# Designing a minibinder for a bacterial four helix bundle protein

The target is a bacterial four helix bundle protein: MSLAERIYHLTEQFPSSEKFGLISQLRRAAVSVPSNVAEGYRRRSLKEFQQFLNISIGSIGEIETQIILAGRLRFFQASEQSALLEDLDHLLRMTINLKTKMCR

The starting minibinder is: SEKEIINEQIDLPLFVAKLQGVSPKEIENVALALKAVAKKVSLEEFQEIHAKILDGEVSPEVKEALKEYGISEEEFMKGMEPMRKAAELLQ

Modelled complex:
């Protein structure tokens, strides 16, 4: 199951009042994360590569913040939160580490 | 080190592939091939080879590594498909 599919299923549990709020924002960010990592790898310029990784880093942070909020608001079952956040935190650390090493 | 940077450039897309639901076997196929290539090329050469893979081009260095491990180009590209598809979604 892709990240986008995981987020799609998670947000199905959210109140319909969030259709244009958290639901829309989370689904967009879930596509943005892998897409911008991939686009960075297609670029042959170090500067462009880093710019795309920065976009992914921002989108990961957006998802993490919004999932924590949605969990506090009890929009979904807590058991789904910990595995998703662990995966995203791991991806975030890897992405930041690579970006940092390429700058030095 | 340059090798450390290349290894991290390999590991990040593989973790993305895992998050996109690619099987452990397909991830292993990609990891074996790319890490074998990493031993033979500079950082700049590796970055170009990787970018070509995302454009659908399998460089000679990758073909040699695939042959060494008995991995078909089709099996290799299946493991790379989530990264290729993810890039297409930005267009």
């Amino acid at each position: 199951m892709s990240l986008a599919e995981r987020i799609y299923h998670l947000t199905e549990q959210f109140p319909s009042s969030e259709k244009f709020g958290l639901i829309s924002q989370l689904r967009r960010a879930a596509v943005s994360v892998p897409s911008n990592v991939a686009e960075g790898y297609r670029r042959r310029s170090l500067k462009e590569f880093q710019q795309f990784l920065n976009i992914s880093i921002g989108s990961i942070g957006e998802i993490e913040t919004q999932i924590i909020l949605a969990g506090r608001l009890r929009f979904f079952q807590a058991s789904e939160q910990s595995a998703l956040l662990e995966d995203l935190d791991h991806l975030l650390r890897m992405t930041i580490n690579l970006k940092t090493k390429m700058c030095r | 080190s340059e090798k450390e940077i290349i290894n991290e450039q390999i590991d990040l897309p593989l973790f993305v592939a895992k998050l996109q639901g690619v099987s452990p076997k397909e991830i292993e196929n990609v990891a074996l091939a790319l890490k074998a290539v990493a031993k033979k090329v500079s950082l700049e050469e590796f970055q170009e080879i990787h970018a070509k893979i995302l454009d659908g081009e399998v460089s000679p260095e990758v073909k040699e590594a695939l042959k060494e491990y008995g991995i078909s180009e089709e099996e290799f590209m299946k493991g790379m498909e989530p990264m290729r598809k993810a890039a297409e979604l930005l267009q």

All structures and effects on binding here come from a prediction model and its scoring of the interface, not from measurement.

## Around target Y41, A38 and K101

Problem: Binder P13 (helix 1) and L54 (helix 3) both touch target Y41, and L54 also meets target R42. What do P13->R and L54->V do?

Solution: The variant ranks about the same, so the start remains the parent sequence, the design that receives the next edits. Both new residues keep the packing, which may explain the tie, and R13 adds a backbone hydrogen bond to target Y41.

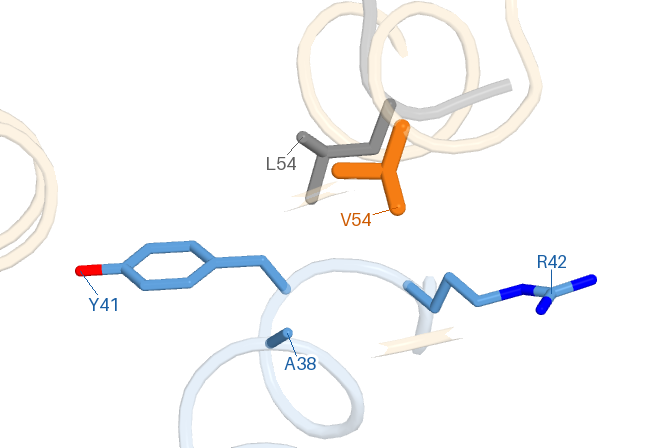
L54->V beside target A38, Y41 and R42, with the old side chain gray, the new one orange and target residues blue. Only one of the repeated predictions is pictured each time, with dashes for its possible hydrogen bonds; a bond that most other predictions lack is treated as absent in the text.

Problem: Binder E8 (helix 1) salt-bridges target K101 and hydrogen-bonds to target N97, while A87 (helix 5) rests against target A38 and R42. How do E8->H and A87->I fare?

Solution: They rank far worse, and the binder cannot be placed reliably. Losing the negative charge or crowding the alanine's site could be responsible.

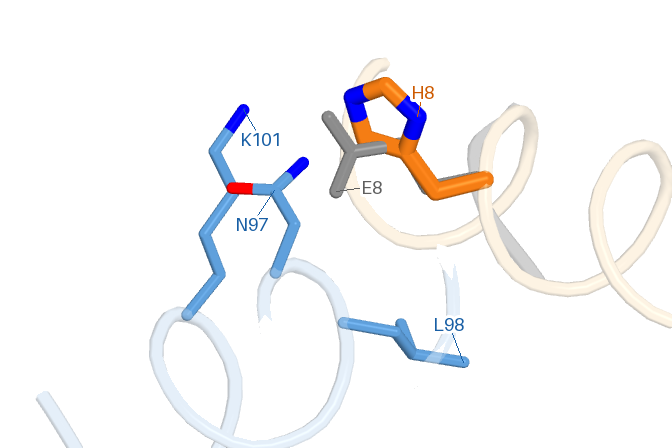
E8->H, overlaid on the parent's pose, near target N97, L98 and K101.

Problem: In helix 5, binder M83 touches target V37 and A38, and A86 meets target P34 and S35. What follows from M83->V and A86->Y?

Solution: This variant is far inferior by the score, with an uncertain pose. Valine may be too short, or tyrosine too bulky.

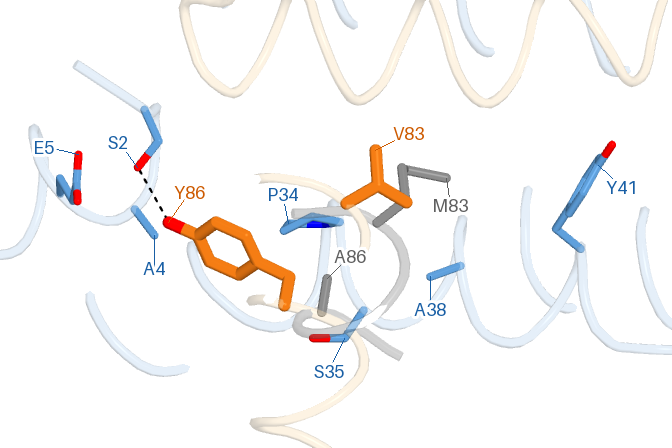
M83->V and A86->Y near target P34, S35, A38 and Y41.

Problem: Binder E8 pairs with target K101, and L54 lies against target Y41 and R42. What about E8->Y with L54->K?

Solution: The pair ranks far worse and yields no dependable pose. Charge is a plausible cause, since one edit removes an acid beside a lysine and the other puts a lysine near an arginine.

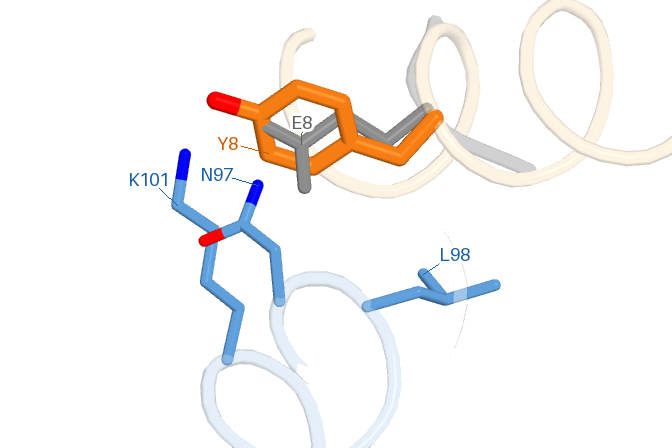
E8->Y, overlaid on the parent's pose, near target N97, L98 and K101.

Problem: Binder L54 contacts target Y41 and R42, while L90 (helix 5) covers target S35, N36 and E39. How do L54->F and L90->P compare?

Solution: The variant ranks better and becomes the parent sequence. F54 keeps both partners and also reaches target A38, whereas P90 makes no lasting contact. The ring's wider reach may help, though neither edit is tested alone.

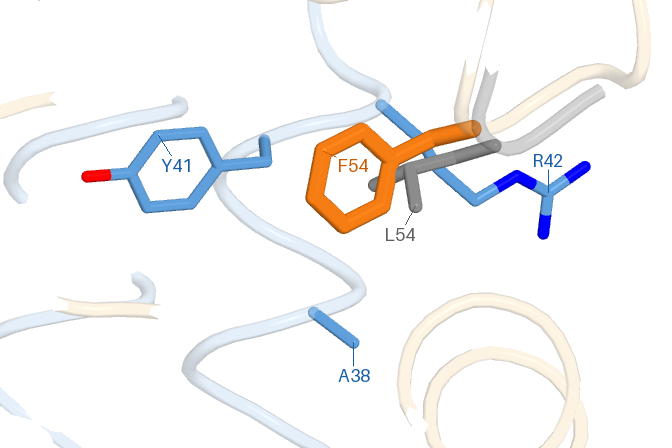
L54->F beside target A38, Y41 and R42.

## Around target L3, P34 and L91

Problem: Binder Q20 (helix 1) hydrogen-bonds to the target's L3 backbone and touches its P34, while L89 (helix 5) grazes target V31 and S35. What happens with Q20->R and L89->F?

Solution: The result ranks far worse. R20 still touches target P34 but loses the hydrogen bond, a loss that F89's new backbone bond to target S35 may not repay.

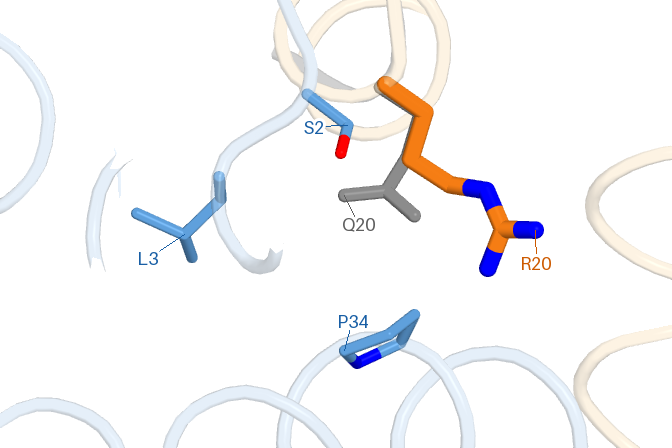
Q20->R near target S2, L3 and P34.

Problem: Binder F15 (helix 1) sits on target H90, L91 and M94, and A87 on target A38 and R42. Do F15->M and A87->G matter?

Solution: The ranking hardly moves, and the parent sequence stays. M15 covers the same patch plus target D87, suggesting that a flexible hydrophobic chain can replace the ring. G87 only brushes target V31 and S35.

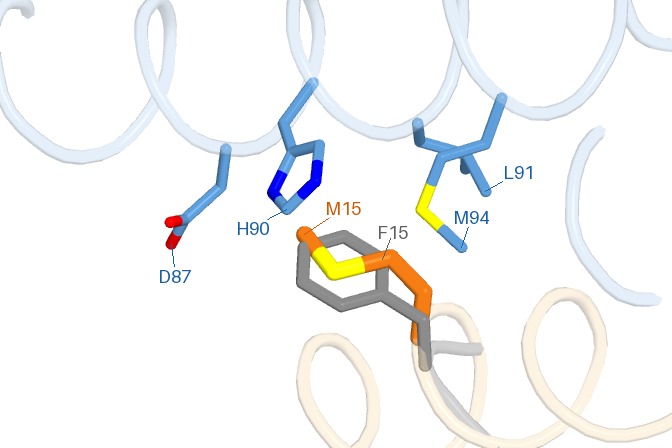
F15->M beside target D87, H90, L91 and M94.

Problem: Binder L19 (helix 1) shares a backbone hydrogen bond with target L3 and touches target D87 and L91. Binder A87 meets target A38 and R42. What do L19->K and A87->N bring?

Solution: By the score, the variant is far inferior. K19 gains a salt bridge to target D87 but loses its other partners, and N87 shifts to target P34. One ion pair apparently cannot replace the lost packing and backbone bonding.

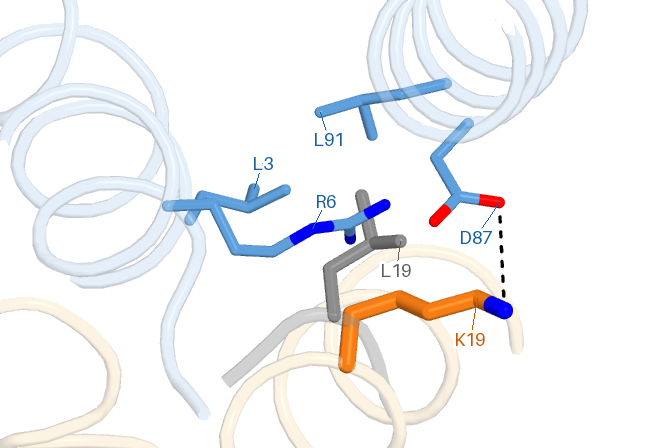
L19->K near target L3, R6, D87 and L91.

## Target A38 to R44, and the patch at L91

Problem: Binder A86 lies against target P34 and S35, and A87 against target A38 and R42. Where do A86->N and A87->Y land?

Solution: They rank worse. N86 skims target E39 and R42, Y87 moves to target V31, and binder D55 loses its salt bridge to target R42. The larger side chains seem to displace helix 5.

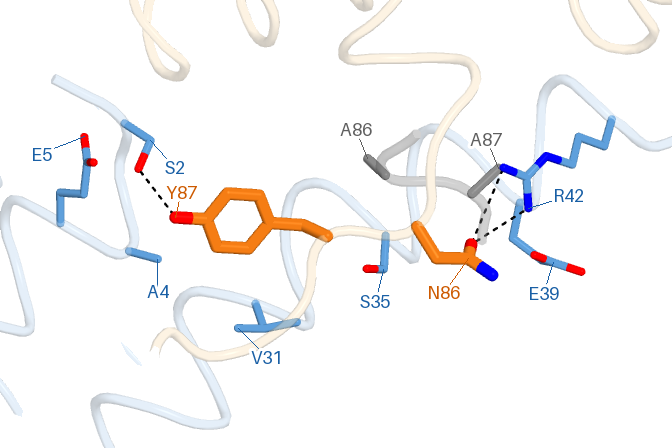
A86->N and A87->Y, with the old binder overlaid on the new pose, near target V31, S35, E39 and R42.

Problem: Binder F54 spans target A38, Y41 and R42, while M83 touches target V37 and A38. What is the effect of F54->Y and M83->F?

Solution: This combination ranks far worse. Y54 loses target A38 and F83 scarcely reaches it, so the two rings may fit poorly around this small residue.

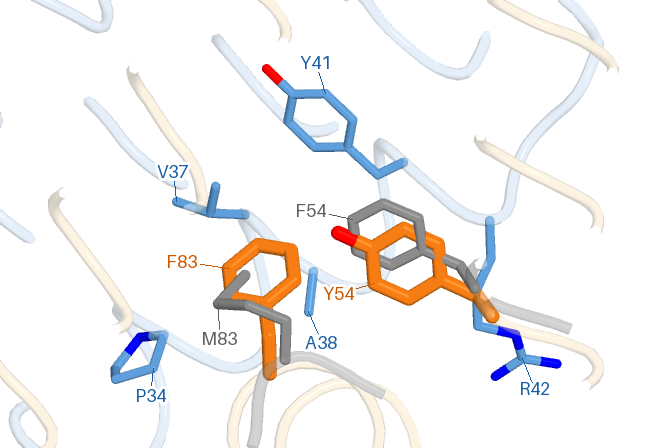
F54->Y and M83->F near target V37, A38, Y41 and R42.

Problem: In helix 3, binder E48 and A51 both touch target R44, with E48 forming a salt bridge. How do E48->D and A51->W perform?

Solution: They roughly tie with the parent sequence and are not kept. W51 lies against target R42 and R44 and hydrogen-bonds to the former's backbone, but binder positions 48 and 55 lose their salt bridges. Gains and losses may cancel.

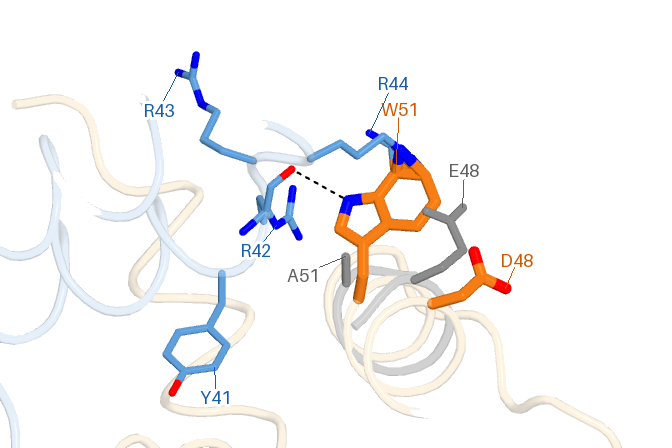
E48->D and A51->W beside target Y41, R42, R43 and R44.

Problem: Binder L19 contacts target L3, D87 and L91, and E48 pairs with target R44. What comes of L19->W and E48->P?

Solution: The variant ranks far worse, with no trustworthy placement. Tryptophan may overfill its site, or proline may disturb helix 3.

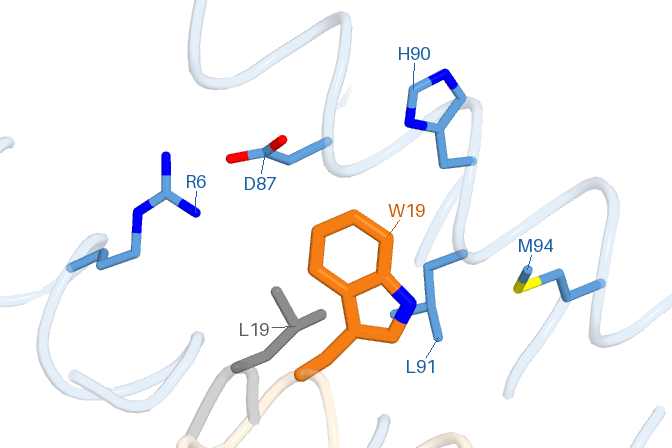
L19->W near target R6, D87, H90, L91 and M94.

Problem: Binder P13 touches target Y41, while P90 has no consistent partner. What about P13->M and P90->A?

Solution: Superior by the score, this variant becomes the parent sequence. M13 adds a backbone hydrogen bond to target Y41, and A90 settles against target S35 and E39. Replacing prolines also restores backbone NH groups, which may steady both helices.

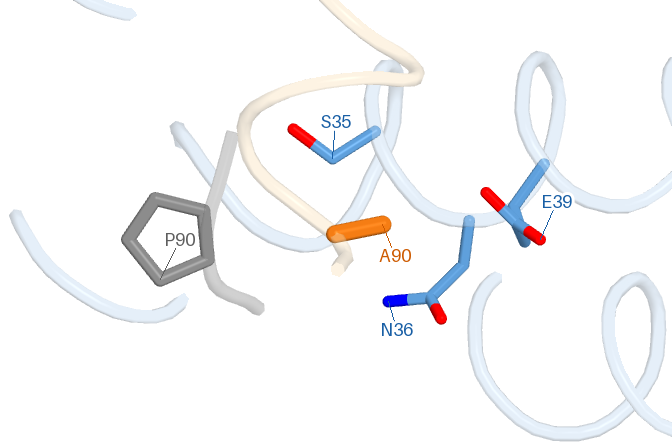
P90->A beside target S35, N36 and E39.

## Target V37 and its surroundings

Problem: Binder V16 (helix 1) rests on target P34 and V37, and E48 salt-bridges target R44. How do V16->E and E48->G fare?

Solution: They rank worse. E16 keeps both contacts but brings a charge to a nonpolar patch, G48 loses the salt bridge, and binder K52 now sits near the like-charged target R44. Any of these could contribute.

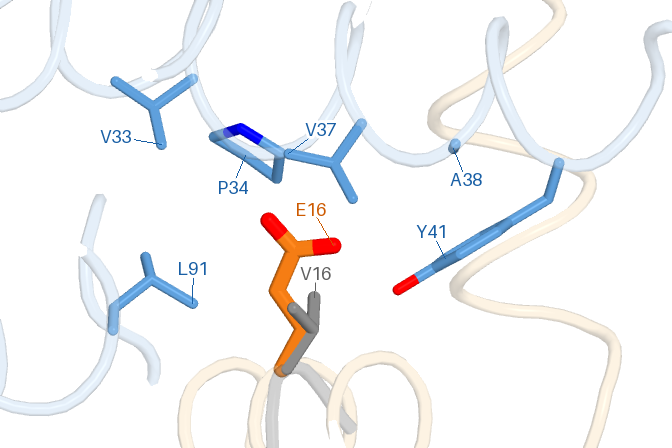
V16->E near target P34, V37 and L91.

Problem: In helix 1, binder D11 grazes target M94, and L12 contacts target V37, M94 and T95. What do D11->E and L12->Q change?

Solution: The ranking is essentially level, so the parent sequence stands. E11 remains peripheral, while Q12 hydrogen-bonds to target Y41 and T95, perhaps making up for the leucine's packing.

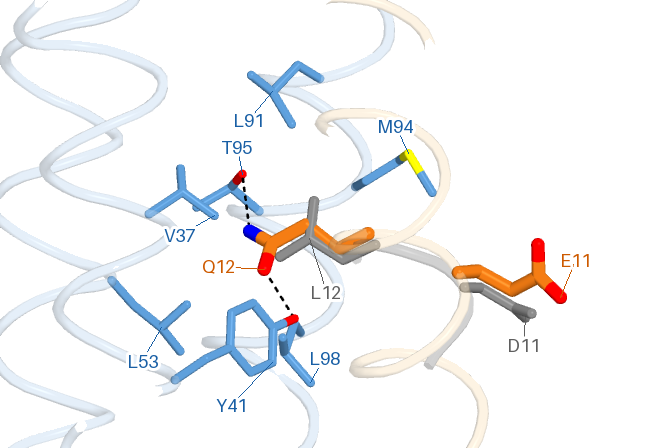
D11->E and L12->Q near target V37, Y41, M94 and T95.

## From the target's R44 loop across to L3

Problem: Binder E48 pairs with target R44, and F54 covers target A38, Y41 and R42. Where do E48->L and F54->V rank?

Solution: They rank better and pass into the parent sequence. L48 touches target R44 without a salt bridge, and V54 retains target Y41 and R42. Binder A51 gains a backbone-to-backbone hydrogen bond with target Y41, and binder H50 reaches target F49, suggesting that helix 3 sits more snugly.

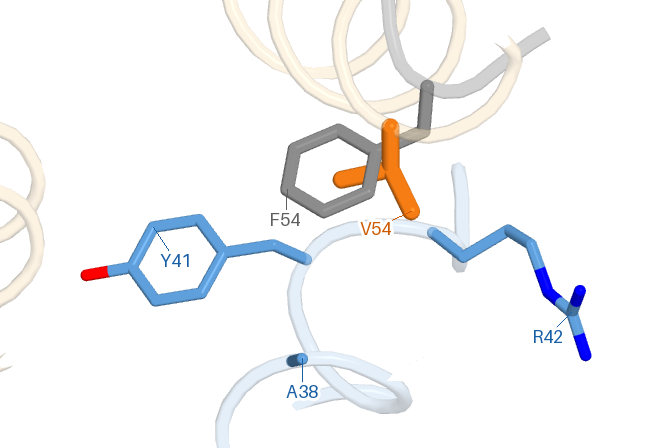
F54->V beside target A38, Y41 and R42.

Problem: Binder V16 now lightly contacts target V37 and L91, and A87 sits on target A38. What happens with V16->A and A87->G?

Solution: The variant is far inferior by the score. A16 stays in light contact, G87 loses target A38, and binder L12 loses target V37 and Y41. Glycine was tolerated alongside F15->M, so the cost may come from V16->A or depend on the surrounding sequence.

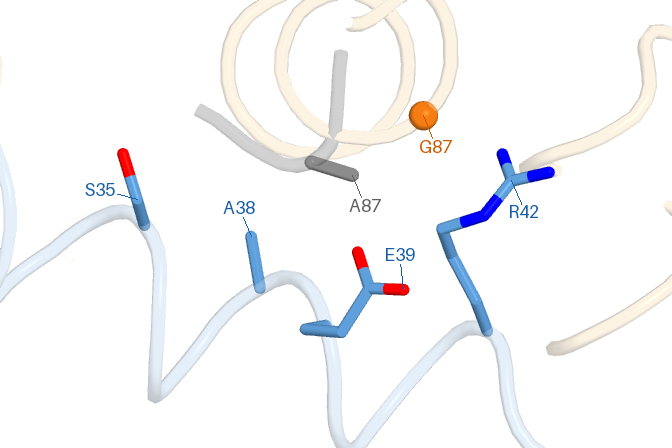
A87->G near target S35, A38, E39 and R42.

Problem: Binder Q47 (helix 3) hydrogen-bonds to the target's R44 backbone and touches its L46, while V54 meets target Y41 and R42. How do Q47->H and V54->K compare?

Solution: They rank far worse. H47 bonds to the target's R43 backbone instead, K54 sits near the positive target R42, and binder H50 and A51 lose their hydrogen bonds to target Y41. Repulsion would fit both variants with lysine at 54, though neither isolates it.

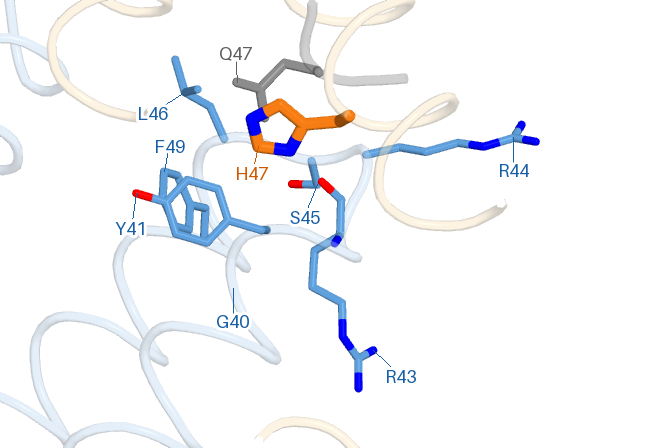
Q47->H near target R43, R44, L46 and F49.

Problem: Binder F15 covers target D87, H90, L91 and M94, and Q20 contacts target L3 and P34. What do F15->Y and Q20->E do?

Solution: Little changes in the ranking, and neither edit is kept. Y15 hydrogen-bonds to the target's D87 backbone, while E20 preserves the bond to its L3 backbone. Similar shapes probably allow similar roles.

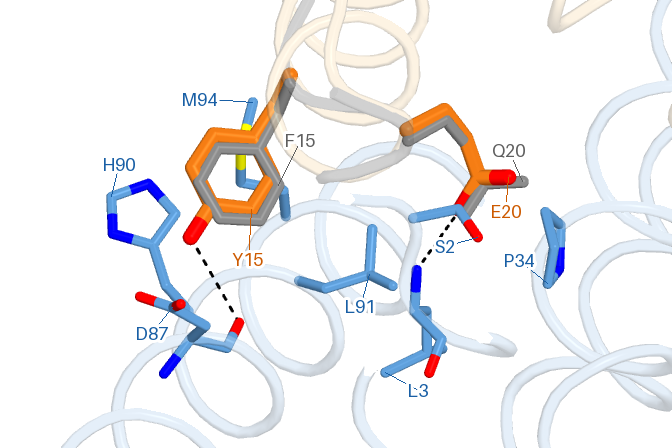
F15->Y and Q20->E near target L3, P34, D87, H90, L91 and M94.

## The whole interface

The best design carries P13->M, E48->L, L54->V and L90->A relative to the start. It ranks far better than that design, and its interface is predicted with confidence.

Its sequence is: SEKEIINEQIDLMLFVAKLQGVSPKEIENVALALKAVAKKVSLEEFQLIHAKIVDGEVSPEVKEALKEYGISEEEFMKGMEPMRKAAELAQ

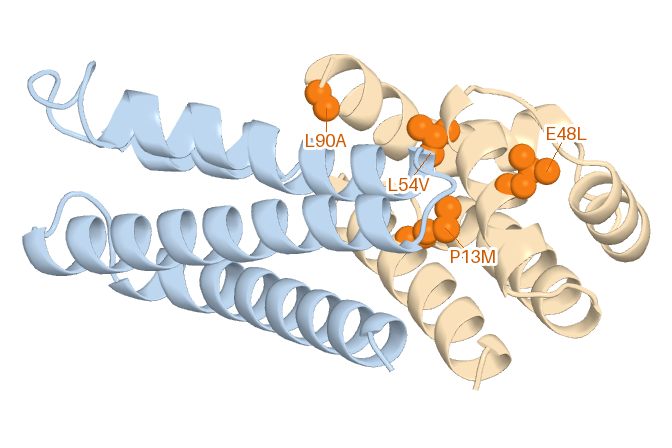
The final complex, with the target pale blue, the binder pale orange and side chains that differ from the start as orange spheres.

Because edits come in pairs, preferences at single positions are inferences. The predictions favor a binder that surrounds target Y41, here with Q9, L12, M13, H50, A51, V54 and M83, combining packing with backbone hydrogen bonds. Binder position 54 suits a nonpolar side chain such as valine or phenylalanine, and leucine can serve at 48 beside target R44.

In binder helix 1, they favor an acid at 8 facing target K101, a sizeable hydrophobic or aromatic residue at 15, valine at 16, leucine at 19, and glutamine or glutamate at 20 to bond with the target's L3 backbone. In helix 5, they favor methionine at 83 and small residues, preferably alanine, at 86, 87 and 90.

The lower-ranked variants suggest what to avoid in the binder: positive charge at 19, 20 or 54, an acid at 16, loss of the acid at 8, and extra bulk at 19, 83, 86 or 87.